Mutating a minibinder against a DUF1320 protein

Our target is a DUF1320 domain-containing protein from unclassified Verrucomicrobiota.

Target sequence: MNWIRVSAEDLESVLNNNQLALLKSEYAKKTDRDFVKDILDSTVALVRAHIAASGVNMLDIDHSRIPPELRECALRLALEKLQSRIPAFELTKIQERQSDYARGILEKVGSGAMPVCRPFVAVRTANPKKGISASRGSSNPVNRKSMEGI

Starting binder: SDYDDLQKFLKYLLGKNGLYPSSKIPESEYKEFLRLYRKVKNGDSSLAEFIKSYNLLKKFYKINKDEFEKYLKQ

Here is the predicted structure of the unmutated complex.
Amino acid sequence: MNWIRVSAEDLESVLNNNQLALLKSEYAKKTDRDFVKDILDSTVALVRAHIAASGVNMLDIDHSRIPPELRECALRLALEKLQSRIPAFELTKIQERQSDYARGILEKVGSGAMPVCRPFVAVRTANPKKGISASRGSSNPVNRKSMEGI
Amino acid sequence: SDYDDLQKFLKYLLGKNGLYPSSKIPESEYKEFLRLYRKVKNGDSSLAEFIKSYNLLKKFYKINKDEFEKYLKQ
Repeated sequence: MNWIRVSAEDLESVLNNNQLALLKSEYAKKTDRDFVKDILDSTVALVRAHIAASGVNMLDIDHSRIPPELRECALRLALEKLQSRIPAFELTKIQERQSDYARGILEKVGSGAMPVCRPFVAVRTANPKKGISASRGSSNPVNRKSMEGI
Repeated sequence: SDYDDLQKFLKYLLGKNGLYPSSKIPESEYKEFLRLYRKVKNGDSSLAEFIKSYNLLKKFYKINKDEFEKYLKQ
């Protein structure tokens, strides 16, 4: 299955008009960093951390990608992070329930109770169950991002 | 404040009547900014268009900061 990136367009789809206006206003005021990109990147990293912790799933080699079945979960968690960055930004009761549900889904993923689809190009998780092709050291796939050798 | 300075720079940038204020700003990016800002000003922008517009504005400001600060002192 082709894993997906999470975009500003995706985020917009889960905001009501008042929330969108508040986000735009705050974005215009904050000149130091792209906090929307930071929140989306942080959320993707959190989702991927749960997948890695599961011990039964593979990660896409692209650090910006998540399984498509977790798109909604990621968006609901990102919405909650926006609340902490934007003073007047409030979640509706429905959005709060959806965020709680998203956390529950991630917990099931992290425990291995809810497997996710395999990516096209994968790296081993931190706890590989298979042990297949587990060669150590040189240019190993577990270090594909660090093949440059930082 | 950085917001106030960026707003002053925005007014400076828009006052060029379709000409960009510096050769350091790529013409294609300046035209794209004007297109996006028109949508932002009218309240017609998507979130992605809003973000791109502001990222271009911040980029132009950073590139032209020294020239703009000299302009403000005149």

Every structure and change in binding here is a computational prediction, not an experimental observation.

We begin with the starting design as our reference, the best design so far, and mutate binder leucine 47 to aspartate. The predicted classification is strongly affinity-reducing. Leu47, in the binder's third helix, rests against target Ala8, Glu12, Leu20 and Leu23, and its backbone hydrogen-bonds to Glu12. With aspartate, no reliable complex emerges. A negative charge probably sits badly among leucines and beside a glutamate.

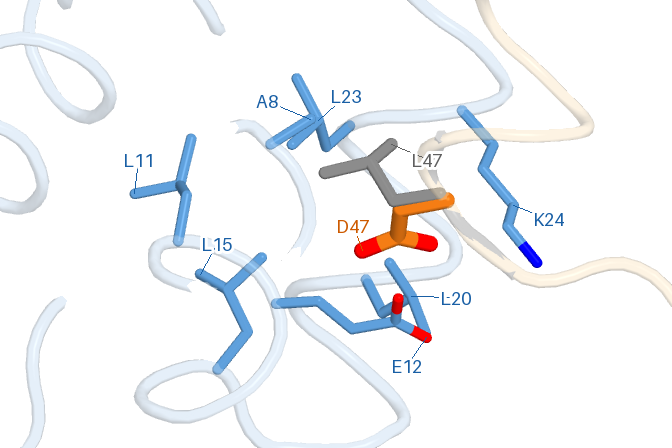
Leucine 47 to aspartate, overlaid on the earlier pose near target Glu12, Leu20 and Leu23, with the old side chain gray, the new one orange and target residues blue. Here and below, any dashes link polar atoms that lie close in one sampled model; a bond that most other predictions lack is treated as absent in the text.

When you put tyrosine 3 to aspartate and leucine 47 to lysine into the binder, predicted affinity falls sharply. Tyr3, in the first helix, normally lies against target Ala28 and Lys29, but this variant has no dependable pose. Lysine could in principle pair with target Glu12, yet it also brings charge to a greasy patch. Either mutation could be responsible.

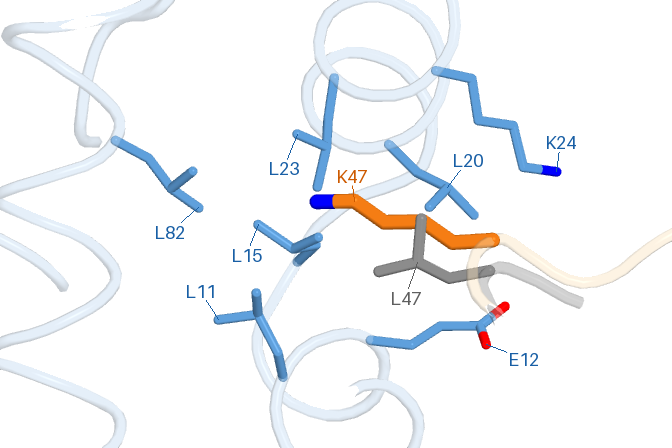
Leucine 47 to lysine, overlaid on the earlier pose near target Glu12, Leu20 and Leu23.

In simulations of the complex, the variant with leucine 6 to glutamate and lysine 58 to valine is predicted to bind far less favorably than the reference. Binder Leu6 only grazes target Thr31, while Lys58 leans on Thr31 and hydrogen-bonds to the backbone of Lys30, in a target loop. The new pose is uncertain. Valine cannot make that bond, and glutamate might disturb the binder's own packing, but we cannot separate the two.

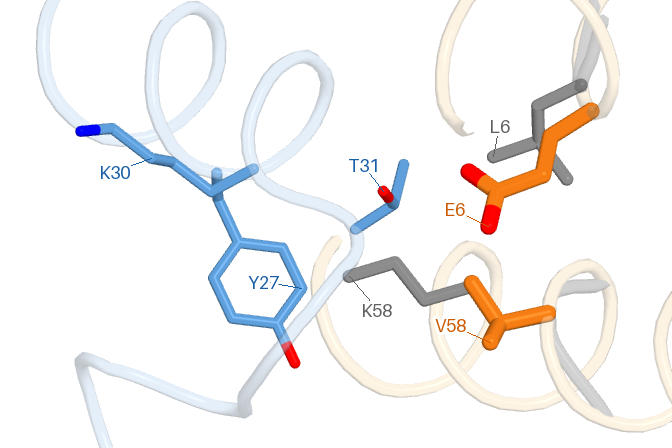
Lysine 58 to valine and leucine 6 to glutamate, overlaid on the earlier pose near target Tyr27, Lys30 and Thr31.

Under leucine 47 to isoleucine and alanine 48 to valine, the binder's predicted affinity moves steeply downward. Binder Ala48 just brushes target Ala8, Glu9 and Glu12, and again the model settles on no convincing pose. Both new side chains are hydrophobic, but both branch close to the backbone, which may strain the helix or crowd the target.

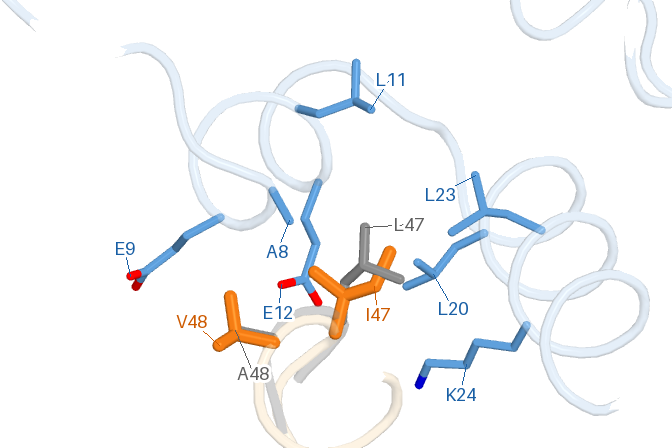
Leucine 47 to isoleucine and alanine 48 to valine, near target Ala8, Glu12, Leu20 and Leu23.

For the binder carrying leucine 6 to isoleucine and asparagine 55 to serine, predicted association is on par with the reference. Ile6 packs against target Thr31, while Ser55 gives up the asparagine's hydrogen bonds to target Tyr27 and Asp34. Binder Asp2 also loses its bond to Thr31, and Lys58 its packing there. Either these contacts matter little or the changes offset each other. We keep the reference.

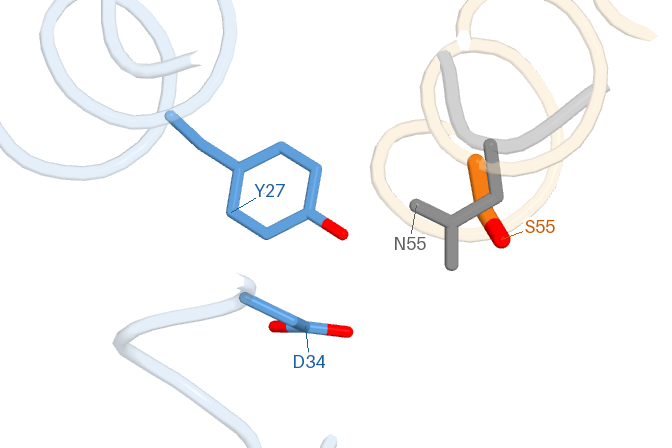
Asparagine 55 to serine, near target Tyr27 and Asp34.

The next mutation is phenylalanine 50 to tyrosine, and its predicted classification is affinity-reducing. The binder's ring still lies against target Lys24 and Tyr27, and even gains a hydrogen bond to the Lys24 backbone. So the contacts don't explain the loss, though the hydroxyl may pay more to shed its water than it recovers.

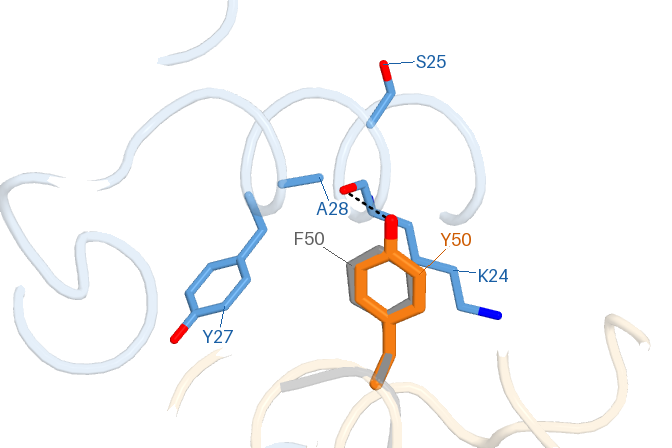
Phenylalanine 50 to tyrosine, near target Lys24, Tyr27 and Ala28.

When you introduce leucine 47 to serine and lysine 58 to tyrosine, predicted affinity drops a long way. No trustworthy pose remains. Serine is probably too small and polar to cover target Leu20 and Leu23, and tyrosine removes the flexible, charged group that reached the target's Lys30 backbone. Both ends of the interface change at once, so the blame is unassigned.

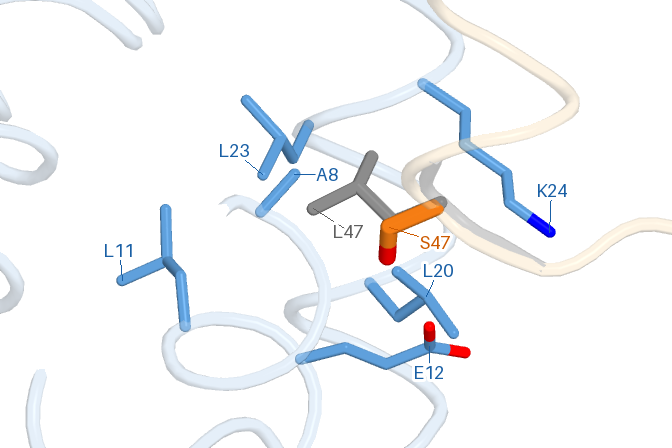
Leucine 47 to serine, overlaid on the earlier pose near target Ala8, Leu20 and Leu23.

In simulations, the variant with isoleucine 51 to methionine and lysine 58 to arginine is predicted to bind more favorably than the reference. Met51 keeps the isoleucine's partners, target Tyr27 and Val36. Arg58 hydrogen-bonds to the target's Tyr27 backbone, replacing the lysine's contacts with Lys30 and Thr31, and binder Asp2 lets go of Thr31. Flexible methionine may fit more comfortably, or arginine may suit the backbone carbonyls better. We carry both forward as the new reference.

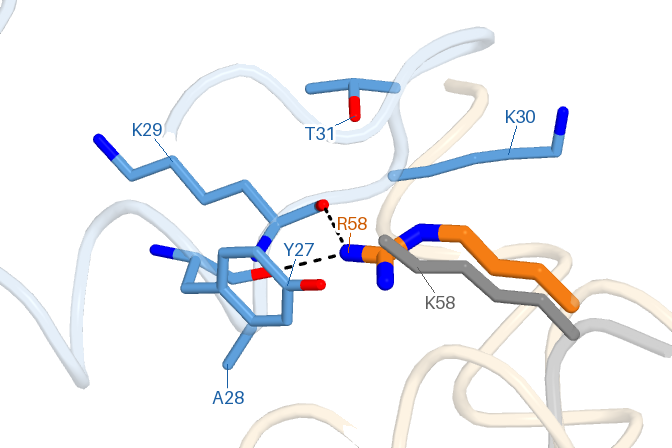
Lysine 58 to arginine, near target Tyr27, Ala28, Lys30 and Thr31.

Under aspartate 2 to asparagine, predicted affinity essentially does not move. Binder Asp2 has no stable target contact in the current reference, and asparagine only skims target Thr31. The charge here seems unimportant, and we leave the mutation behind.

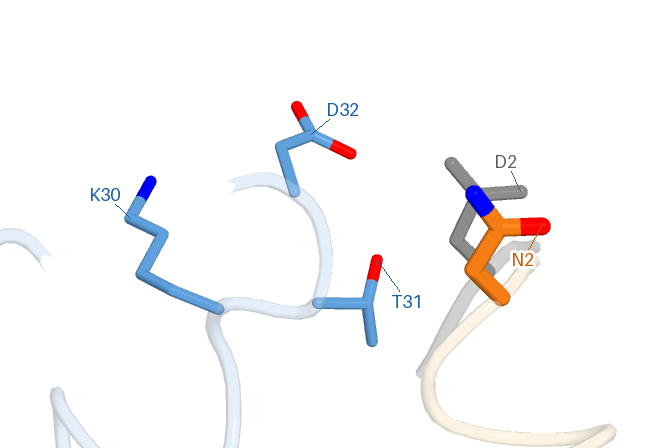
Aspartate 2 to asparagine, near target Lys30, Thr31 and Asp32.

For the binder carrying serine 45 to alanine, modelled association is about level with the reference. This binder loop residue hydrogen-bonds to target Lys24 through its own backbone, which alanine does too. That probably makes the hydroxyl dispensable, but with no gain, Ser45 stays.

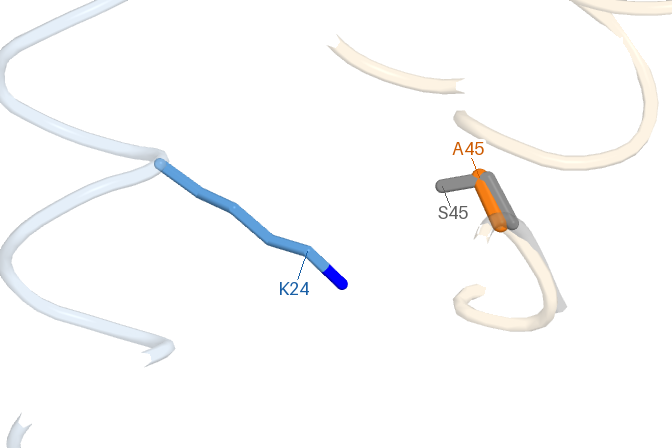
Serine 45 to alanine, beside target Lys24.

Now take alanine 48 to valine together with arginine 58 to tyrosine, a pair predicted to be strongly affinity-reducing. Binder Ala48 was lightly touching target Ala8 and Glu9, and Arg58 was bonded to the Tyr27 backbone; the variant cannot be placed with confidence. Each new residue has appeared in an earlier steep loss, but always with another mutation, so both remain only suspects.

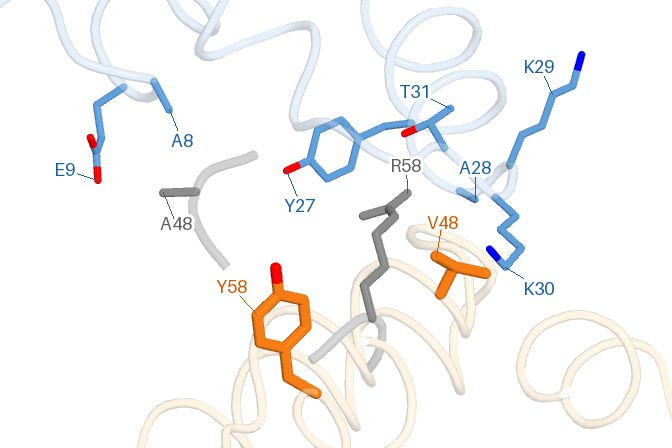
Arginine 58 to tyrosine and alanine 48 to valine, overlaid on the earlier pose near target Ala8, Glu9 and Tyr27.

When you put leucine 47 to glutamate into the binder, predicted affinity falls heavily. As with aspartate, there is no credible pose. The longer side chain apparently does nothing to ease the problem of an acid facing target Leu20, Leu23 and Glu12.

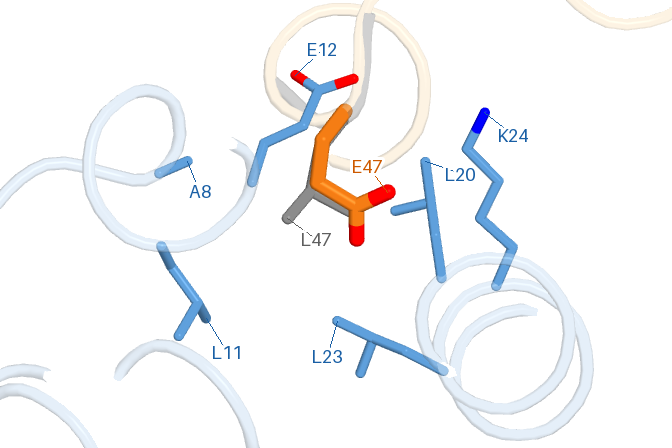
Leucine 47 to glutamate, overlaid on the earlier pose near target Glu12, Leu20 and Leu23.

In simulations, the methionine 51 to glutamate variant is predicted to bind much less favorably than the reference. The binder adopts a different pose. Instead of covering target Tyr27 and Val36, residue 51 now hydrogen-bonds to target Tyr101, packs against it and Met114, and forms a salt bridge with Lys108. Those contacts look attractive, but the likelier lesson is that the original hydrophobic site rejects the charge.

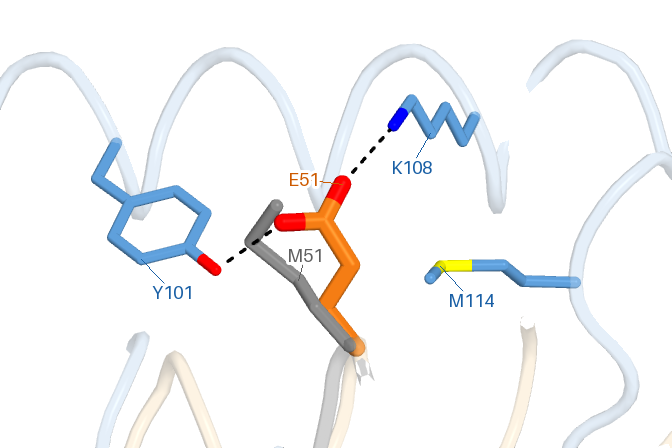
Methionine 51 to glutamate, with the old binder overlaid on the new pose near target Tyr101, Lys108 and Met114.

Under leucine 47 to phenylalanine, computed affinity moves far downward. The ring keeps the leucine's contacts and also reaches target Lys24 and Val36, while binder Ser45 loses its backbone bond to Lys24. Perhaps the extra bulk displaces the neighboring binder loop. Hydrophobicity alone seems insufficient here; shape matters too.

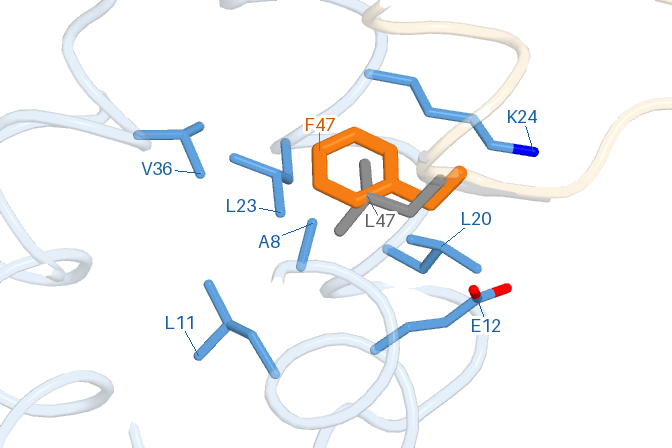
Leucine 47 to phenylalanine, near target Leu20, Leu23, Lys24 and Val36.

For the binder carrying tyrosine 54 to alanine, predicted association is favored over the reference. The tyrosine lay against target Tyr27 and Ala28, whereas alanine touches only Tyr27. Binder Arg58 gains a hydrogen bond to the Ala28 backbone, although Asn55 loses its bond to target Asp34. Removing the ring plausibly lets the arginine, one helical turn away, settle against the target. This becomes our reference.

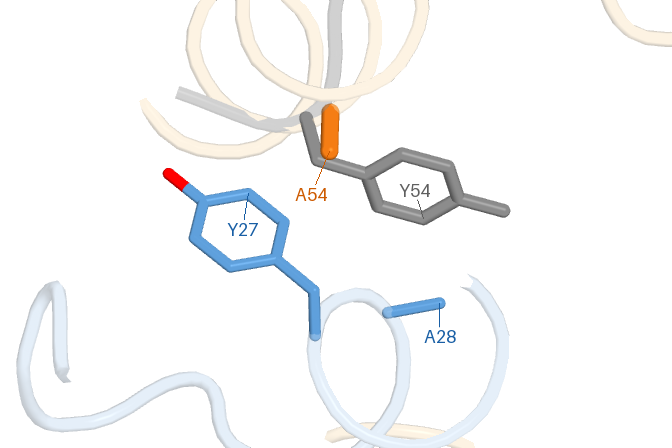
Tyrosine 54 to alanine, near target Tyr27 and Ala28.

Next come tyrosine 3 to lysine and phenylalanine 50 to tyrosine, with a predicted classification of strongly affinity-reducing. Lys3 loses the packing on target Ala28 and hardly meets Lys29, a like charge. Tyr50 again bonds to the target's Lys24 backbone but now loses its packing on Tyr27. Binder Leu6 slips off target Thr31, and Arg58 adds a bond to the Lys30 backbone. Tyr50 was unfavorable alone in an earlier reference, so Lys3 may be compounding that.

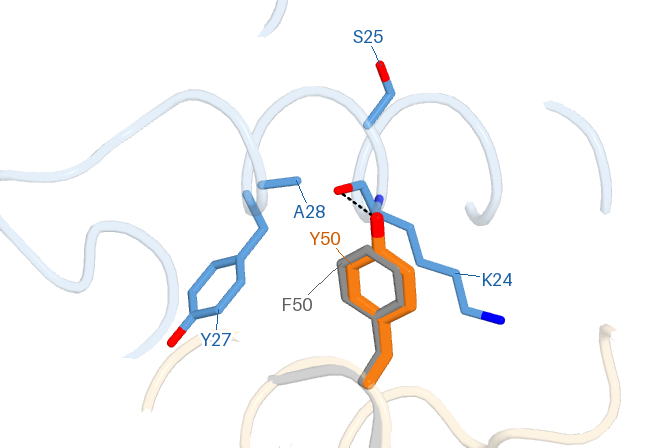
Phenylalanine 50 to tyrosine, near target Lys24, Ser25, Tyr27 and Ala28.

When you introduce serine 46 to glycine and arginine 58 to histidine, predicted affinity falls. His58 keeps the bond to the target's Ala28 backbone but loses the Tyr27 bond and the packing on Thr31. Gly46 no longer brushes target Lys24. Binder Asn55 gains packing on Tyr27, but Leu6 leaves Thr31 and Ser45 loses its bond to Lys24. A shorter reach at 58 or a looser loop could each account for this step.

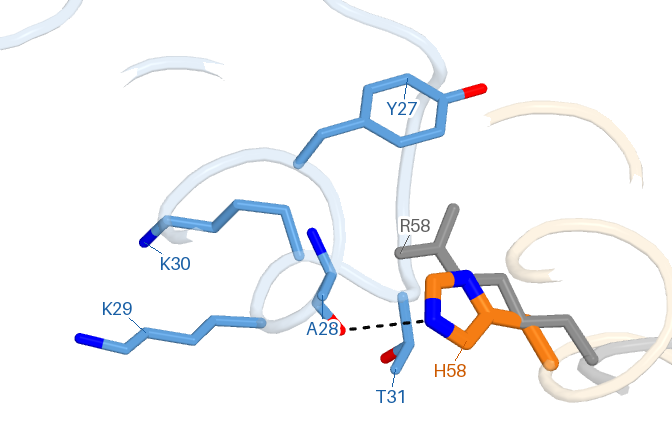
Arginine 58 to histidine, near target Tyr27, Ala28 and Thr31.

The best design overall therefore carries isoleucine 51 to methionine, tyrosine 54 to alanine and lysine 58 to arginine. Its modelled interface is confident, and it is predicted to bind far better than the start.

Final binder: SDYDDLQKFLKYLLGKNGLYPSSKIPESEYKEFLRLYRKVKNGDSSLAEFMKSANLLRKFYKINKDEFEKYLKQ

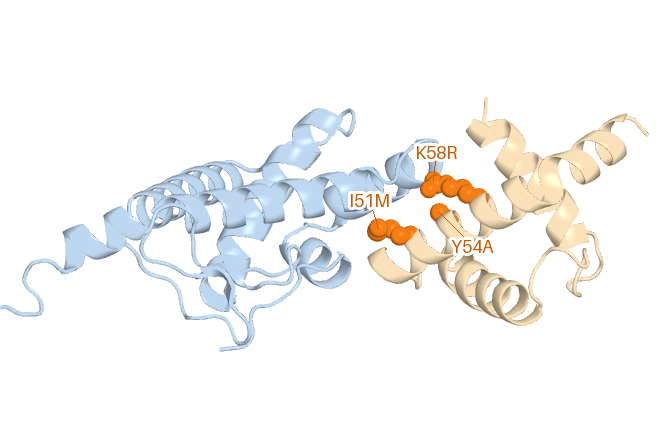
The whole final complex, with the target pale blue, the binder pale orange and the side chains that differ from the start as orange spheres.

So what does this target want? The predictions favor a hydrophobic face on the binder's third helix: leucine at 47 against target Ala8, Glu12, Leu20 and Leu23, phenylalanine at 50 against Lys24, Tyr27 and Ala28, and methionine at 51 against Tyr27 and Val36. They favor a small alanine at 54, with arginine at 58 reaching the target's Tyr27 and Ala28 backbone, though Met51 and Arg58 earn their credit only as a pair. Binder Tyr3 and Ala48 are worth keeping, on evidence from paired mutations, while positions 2 and 45 tolerate the modest changes tried. The predictions argue against acids at 47 or 51, a bulky ring at 47 and a hydroxyl on the ring at 50, even when the replacement brings new contacts.